Q: The target is a bacterial polyketide cyclase: MAGLVERDGGGGVSVVEVLAEIEAPPERVWAVVSDPRKLSHWDRHVESVAGVPAAGLAEGTRYTTVMRFVAVRGHVAAEVLAFEPPHRAVIRLTGLLDAVVTTTVEPLPGERSLLKHVVDYHFRGGVLGDFAARSLQLLGGAQLVLRHGTLAQKREIERGAGG

The starting minibinder has 65 residues: SLDEELDGIREDAVKIVSEKKDKEAIREAAKKVREVAKRSGATEEDTEFILGVLLDALLLQIENQ

Backbone model:
């Protein structure tokens, strides 16, 4: 068994990471990535988001998301574990998919930013859940799903920065 | 064991991508997953969600090629 520092070790937990350079300062990136109410507008894997307070997210905020994968929907509850504007948020998802999403925004020279998402995830169902996580990892599907969502965020941020 | 059966199905899924098999191969693999899921005690809801996620991943892989 090949050893990596954060290998999933067979516990049904997998980790995926995506980075994107954004042509916008951190505050503009944060305004988009920290507000889940807009996710369904540009992330095809998010059907709806409900229960976000009018004031937005803060540590301890709880809300719900309906995720969509082809014809199936998955209801997940979200809880904000850390919220450190404008550079870091940690959100726990529980339900049909259990995950911890860590989002960071770092400044880059020239009014640009480095956006990073790290997702630890697993599925319910014991051996079936382990099978799902391992299959996604081997097929590279989790990376592709996260990459598609992150690039959609990049496009939204860079389009909105113009106006 | 259930693990061994699932390992076999996973190998089938890898071949579907690498050998560019058709929709019938996908449906057959999904059928096998459903059969193992019932014996493992997994709920239908969990099973169908997992199959949807895996199908989405396969379709994204095909699009990425």
């Amino acid at each position: 068994m090949a050893g990596l520092v954060e290998r999933d070790g067979g516990g049904g937990v997998s980790v995926v990471e995506v980075l994107a350079e954004i042509e916008a300062p951190p505050e503009r990136v944060w305004a988009v990535v920290s507000d889940p109410r807009k996710l369904s507008h540009w992330d095809r894997h998010v059907e709806s988001v409900a229960g976000v307070p009018a004031a937005g997210l803060a540590e301890g905020t709880r809300y719900t998301t309906v995720m969509r994968f082809v014809a199936v929907r998955g209801h997940v509850a979200a809880e904000v574990l850390a919220f450190e504007p404008p550079h870091r948020a940690v959100i726990r998802l529980t339900g049909l998919l259990d995950a911890v999403v860590t989002t960071t925004v770092e400044p880059l020279p020239g009014e640009r930013s480095l956006l990073k998402h790290v997702v630890d995830y697993h599925f319910r169902g014991g051996v079936l859940g382990d099978f799902a996580a391992r299959s996604l990892q081997l097929l590279g599907g989790a990376q592709l799903v996260l990459r598609h969502g992150t690039l959609a965020q990049k496009r939204e941020i860079e389009r909105g920065a113009g106006g | 064991s259930l693990d061994e059966e699932l390992d076999g199905i996973r190998e089938d899924a890898v071949k579907i991508v690498s050998e560019k098999k058709d929709k019938e191969a996908i449906r057959e693999a999904a059928k096998k997953v459903r059969e193992v899921a019932k014996r493992s005690g997994a709920t239908e809801e969990d099973t169908e969600f997992i199959l949807g996620v895996l199908l989405d991943a396969l379709l994204l892989q095909i699009e990425n090629q």

Where does it sit?

A: Against target helices carrying Leu128, Phe131, Leu139 and Leu144, and neighboring strands and loops carrying Phe69, Leu96 and Phe123. Binder helix 3 supplies most contacts. All structures and binding effects here are computed, not measured, and may be mistaken.

Q: What does L2V+L6I do?

A: Predicted affinity decreases sharply, so the start remains the baseline. In binder helix 1, Leu6 rests on target Phe131, while Leu2 has no lasting contact. The mutant cannot be placed reliably, leaving the cause unclear.

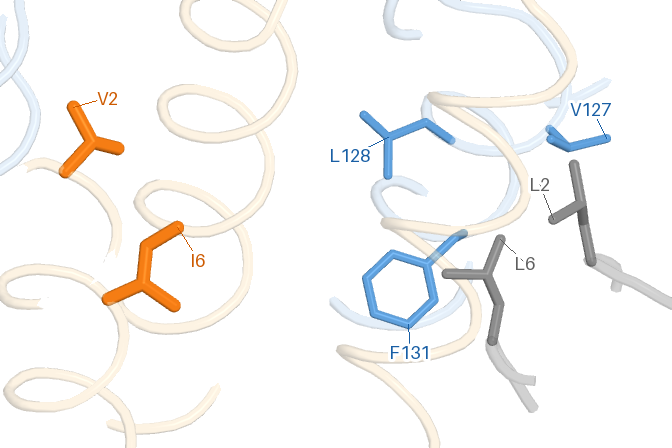
L2V+L6I is overlaid on the earlier pose, with old side chains gray, new ones orange, and target Val127, Leu128 and Phe131 blue. Each close-up shows one of several predicted models, with close polar atoms joined by dashes; the discussion ignores those that don't recur across predictions.

Q: And L58I, in helix 3?

A: Predicted affinity increases, making this the baseline. Leucine packs against target Leu139, whereas isoleucine only grazes it, so the contacts do not explain the gain.

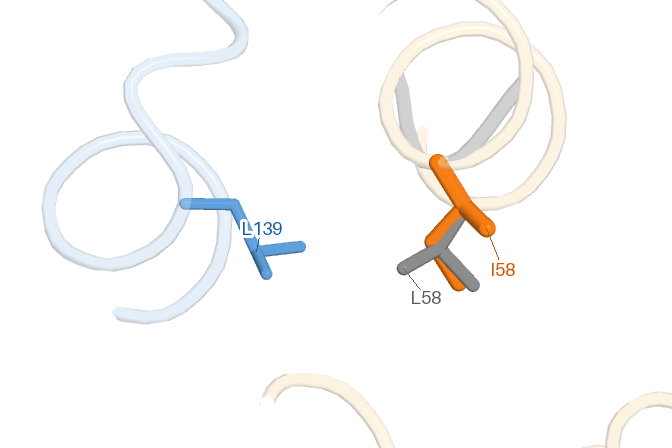
L58I is shown beside target Leu139.

Q: What about R10A+L60F+Q61V?

A: Predicted affinity increases, and all three are kept. In helix 1, Ala10 retains target Phe131 while removing a positive charge near target Arg134, which now forms a salt bridge with binder Asp7. In helix 3, Phe60 keeps leucine's contacts with target Arg44, Leu144 and Val145 and adds His148. Val61 stays on target Leu144 but gives up glutamine's hydrogen bond to the Leu139 backbone. Less repulsion and broader packing may both help, though no substitution is isolated.

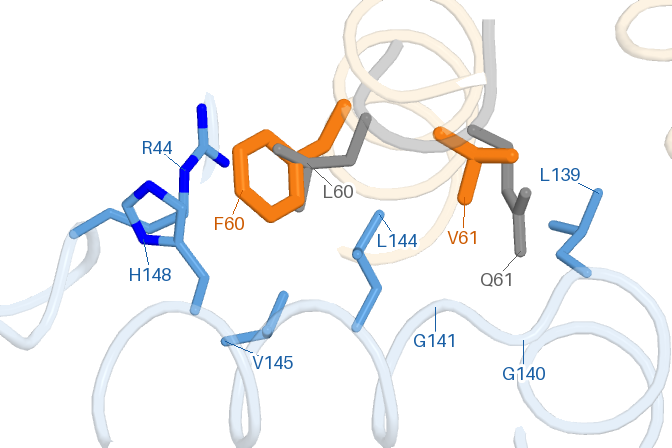
L60F+Q61V appears with target Arg44, Leu139, Leu144, Val145 and His148.

Q: How does F49W fare?

A: Predicted affinity decreases, and the baseline stands. Phe49, in binder helix 3, nestles among target Phe69, Val72, Leu96, Leu97 and Phe123. Tryptophan loses Leu97, and other binder contacts with target Leu128 and Leu136 disappear, suggesting that the larger ring shifts the helix.

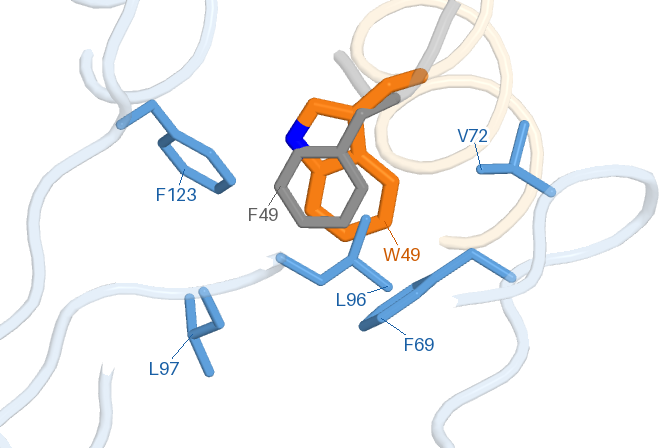
F49W is shown among target Phe69, Val72, Leu96, Leu97 and Phe123.

Q: What happens with D46Q+T47E+D56E?

A: There is a large decrease in predicted affinity, with no dependable pose. In the baseline's helix 3, Asp46 brushes target Arg124, Thr47 meets target Leu128, and Asp56 makes a salt bridge to target Arg44 and a hydrogen bond to His45. A charge beside Leu128 or a longer acid at 56 could be responsible.

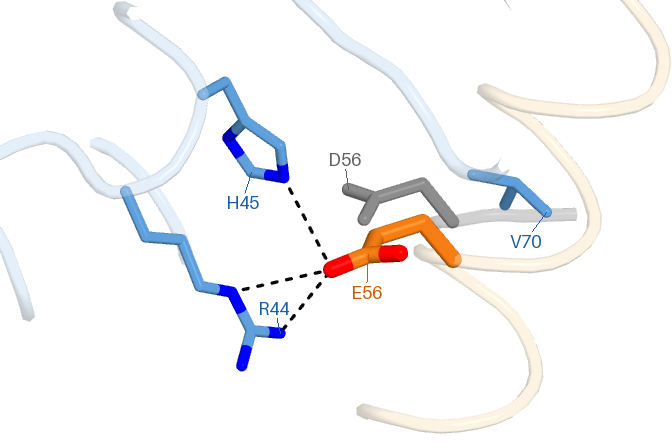
D56E appears with target Arg44, His45 and Val70.

Q: And D3E?

A: Predicted affinity is essentially unchanged, so Asp3 stays. The longer glutamate turns a glancing helix 1 contact with target Val127 into packing, without evident benefit.

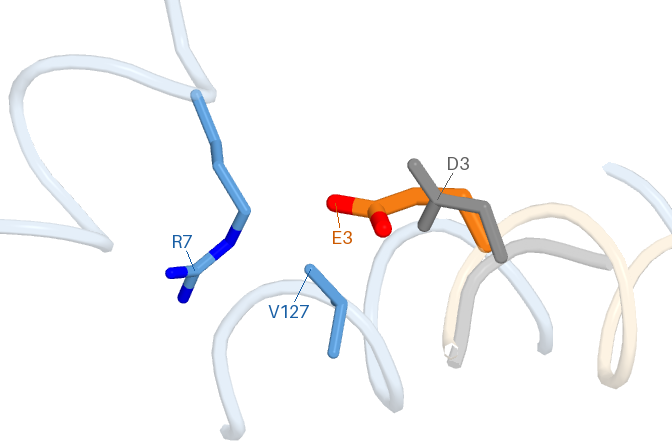
D3E is shown with target Arg7 and Val127.

Q: What does E48Q+A57L do?

A: It sharply decreases predicted affinity. Binder position 48 skims target Val72 either way. Ala57 lies lightly against target Leu136, Leu139 and Gly141; leucine presses on them, while binder Phe49 loses target Phe123 and Thr47 loses target Leu128. The added bulk may wedge helix 3 out of position.

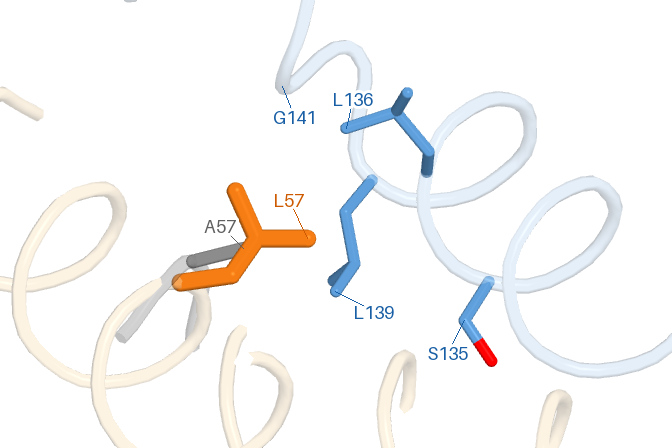
A57L appears against target Leu136, Leu139 and Gly141.

Q: How about L6P+A42R+D46Y?

A: Predicted affinity decreases steeply, and no reliable pose emerges. In the baseline, Leu6 and loop residue Ala42 both touch target Leu128, with Asp46 near target Arg124. Proline may disrupt helix 1, and the two larger side chains may crowd the interface.

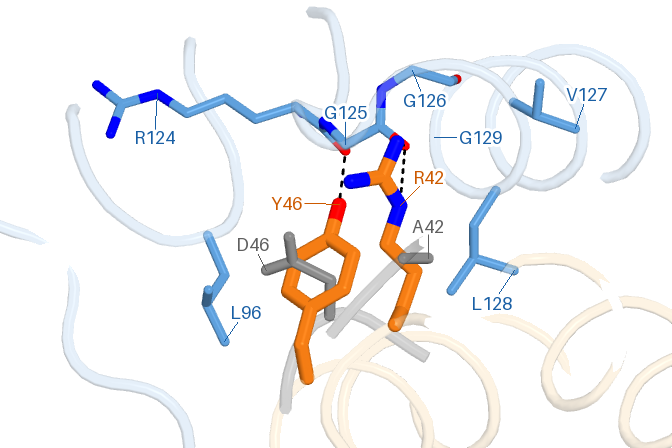
A42R+D46Y is shown near target Leu96, Arg124, Gly125 and Leu128.

Q: And L6M+F49Y?

A: This mutant shows a large decrease in predicted affinity. Met6 keeps target Val127 and Phe131 but loses Leu128. Tyr49 hydrogen-bonds to the target's Leu96 backbone and reaches Arg124, yet leaves Phe69, Val72 and Leu97. The new bond may not repay the lost hydrophobic packing.

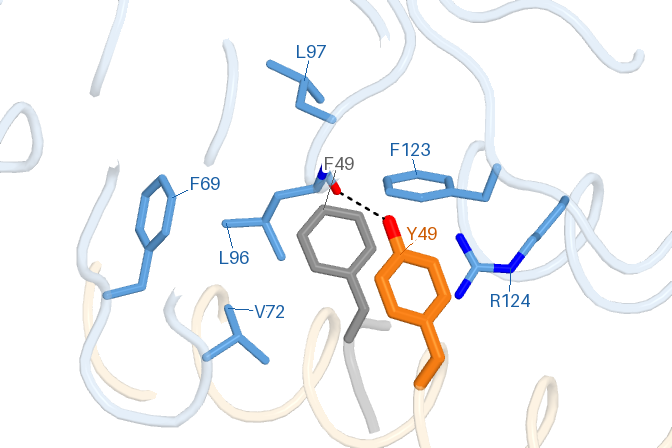
F49Y appears with target Phe69, Leu96, Leu97, Phe123 and Arg124.

Q: What comes of E48V+V61N?

A: Predicted affinity decreases greatly. Binder position 48 still just brushes target Val72. Asn61 trades valine's packing on target Leu144 for a hydrogen bond to the Leu139 backbone, and binder Leu54 loses target Ser135 and Leu136. Nonpolar contact may matter more here, although E48V could contribute.

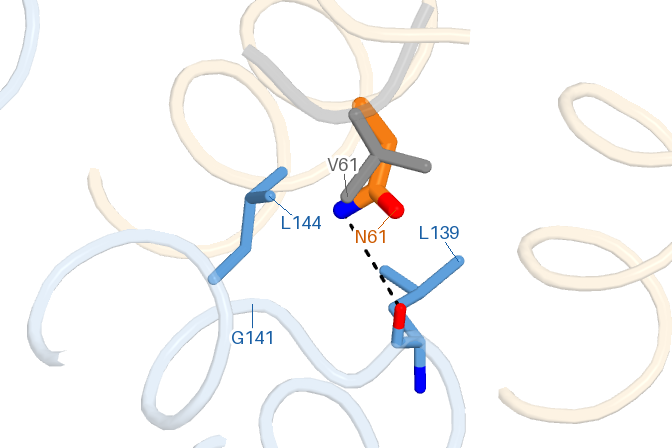
V61N is shown beside target Leu139, Gly141 and Leu144.

Q: What about L6F+V17F+N64H?

A: The decrease in predicted affinity is large. Phe6 keeps leucine's partners, and His64 adds target His148 to the existing Leu144 contact, but Phe17 in helix 1 loses valine's contact with target Leu139. Binder Ala42 and Thr47 also leave target Leu128, so the bigger residues may seat the binder differently.

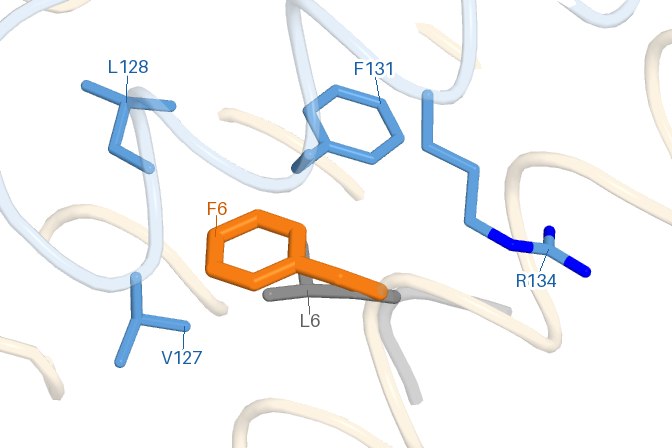
L6F appears with target Val127, Leu128, Phe131 and Arg134.

Q: And V17Y+F49I+I50L?

A: Predicted affinity decreases sharply, and the mutant's placement is uncertain. The substitutions alter binder Val17 on target Leu139, Phe49 in its hydrophobic pocket, and Ile50 on target Leu128 and Ala132. Losing the ring at 49 is one plausible cause.

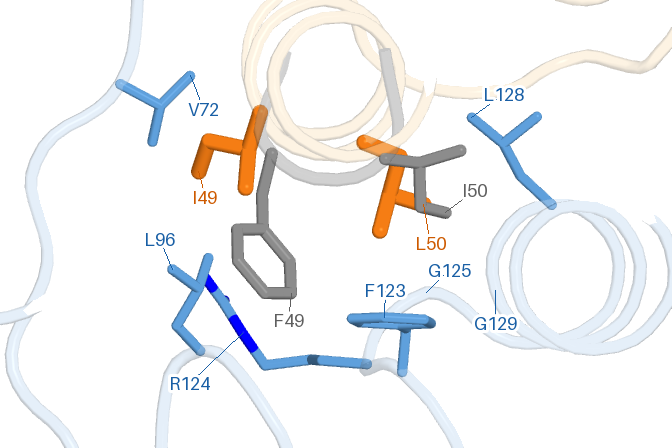
F49I+I50L is shown near target Val72, Leu96, Phe123 and Leu128.

Q: How does G52A+L55I fare?

A: Predicted affinity increases, and this becomes the baseline. In helix 3, Gly52 hardly reaches the target, whereas alanine packs against its Phe69 and Val72. Ile55 touches target Val70 less than leucine does. Alanine's methyl group may fill a gap and steady the helix, but the two effects cannot be separated.

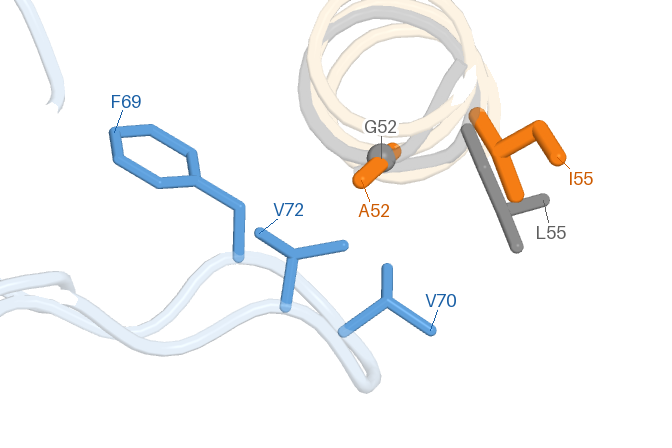
G52A+L55I appears with target Phe69, Val70 and Val72.

Q: What does A57N do?

A: It greatly decreases predicted affinity. Asparagine sits more closely on target Leu136 and Gly141 and hydrogen-bonds to the latter's backbone, but binder Leu6 and Val33 lose target Phe131. Together with the leucine mutant, this suggests that position 57 has little room, whatever the polarity.

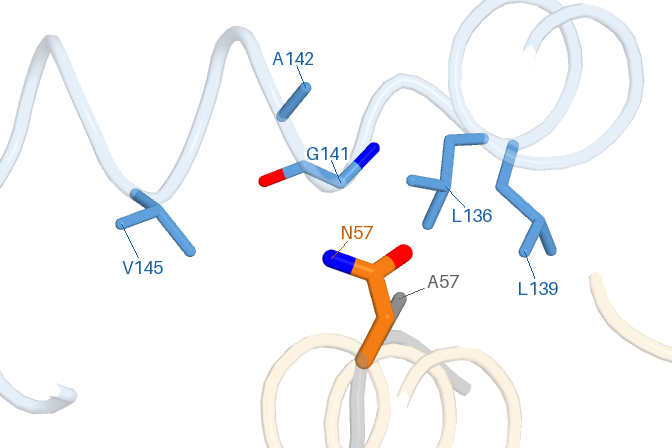
A57N is shown against target Leu136, Leu139 and Gly141.

Q: And V17I+A42V?

A: Predicted affinity decreases steeply. Ile17 preserves the contact with target Leu139. Val42 reaches target Gly125 as well as Leu128, but binder Ala37 loses Leu128, and helix 1 loses some packing. The binder's loop may be too close to the target for a branched residue.

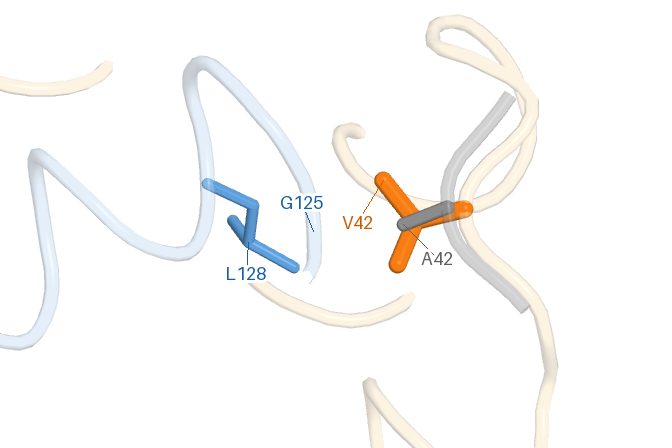
A42V appears beside target Gly125 and Leu128.

Q: What happens with D7N+A13K?

A: A large decrease in predicted affinity follows. Asn7 loses aspartate's salt bridge to target Arg134, while Lys13, like alanine, makes only slight contact. Removing an acid and adding a base probably makes helix 1 a poorer partner for that arginine.

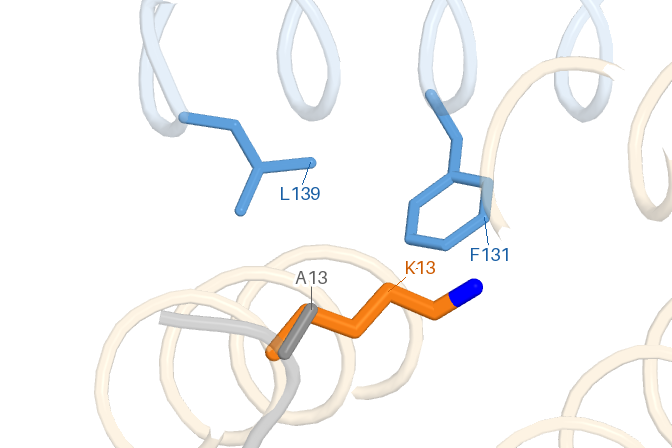
A13K is shown with target Phe131 and Leu139.

Q: How about L6S+A13V+V14A?

A: Predicted affinity decreases sharply. Ser6 scarcely reaches target Val127 and Phe131, which leucine covers. Val13 grazes target Phe131, Ala14 meets target Leu138, and binder Leu2 gains contacts, but helix 3 loses packing. A small polar residue at 6 may leave the hydrophobic patch poorly covered.

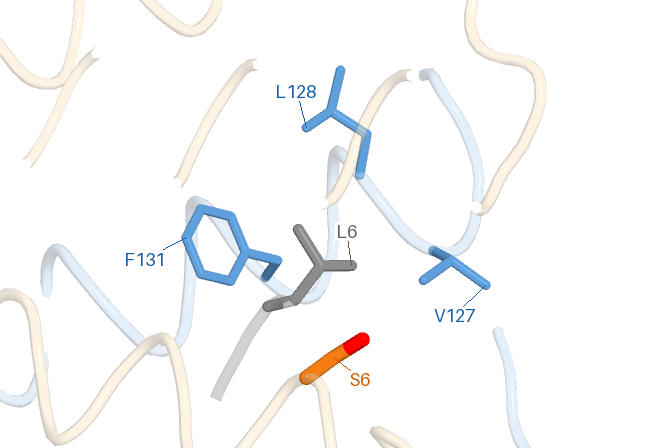
L6S appears with target Val127, Leu128 and Phe131.

Q: And A10V+F49W?

A: Predicted affinity decreases greatly. Val10 touches target Phe131 as alanine does. Trp49 gains a hydrogen bond to the target's Leu96 backbone but again loses Leu97, and binder Ala42 and Thr47 leave target Leu128. As with F49W alone, the ring seems too large.

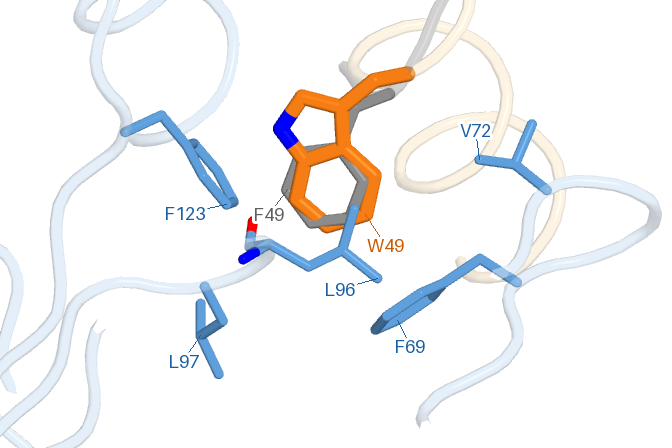
F49W is shown with target Phe69, Leu96, Leu97 and Phe123.

Q: Which design is best overall?

A: The one carrying R10A+G52A+L55I+L58I+L60F+Q61V, with a confidently modelled interface and a large increase in predicted affinity over the start: SLDEELDGIAEDAVKIVSEKKDKEAIREAAKKVREVAKRSGATEEDTEFILAVLIDAILFVIENQ

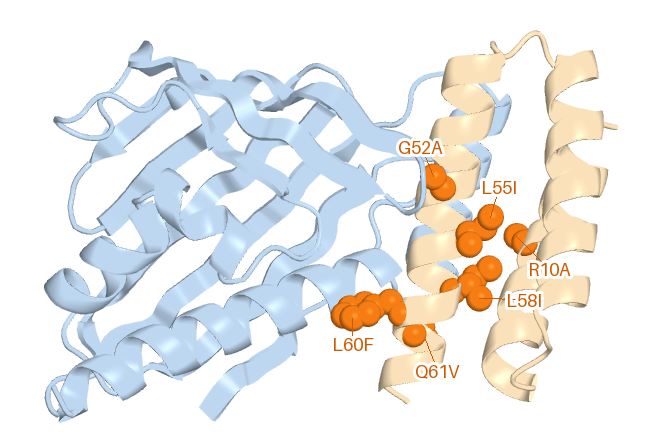
The final complex has the target in pale blue and the binder in pale orange, with side chains that differ from the start as orange spheres.

Q: What does this target want from a binder?

A: The predictions favor a closely fitted hydrophobic face on helix 3: phenylalanine at 49 against target Phe69, Leu96, Leu97 and Phe123, aliphatic residues at 50, 53 and 54, alanine at 52 and 57, and isoleucine at 58. Binder Phe60 and Val61 cover target Leu144, Leu6 covers target Phe131, and Ala42 and Thr47 meet target Leu128, a contact that many poorer mutants weaken.

At the edges, they favor binder Asp7 facing target Arg134 and Asp56 facing target Arg44 and His45. They disfavor extra bulk at 42, 49 and 57, positive charge near target Arg134, and hydrogen bonds gained at the cost of packing. The evidence is most direct at 49, 57 and 58; the rest comes from combined substitutions or modelled contacts alone.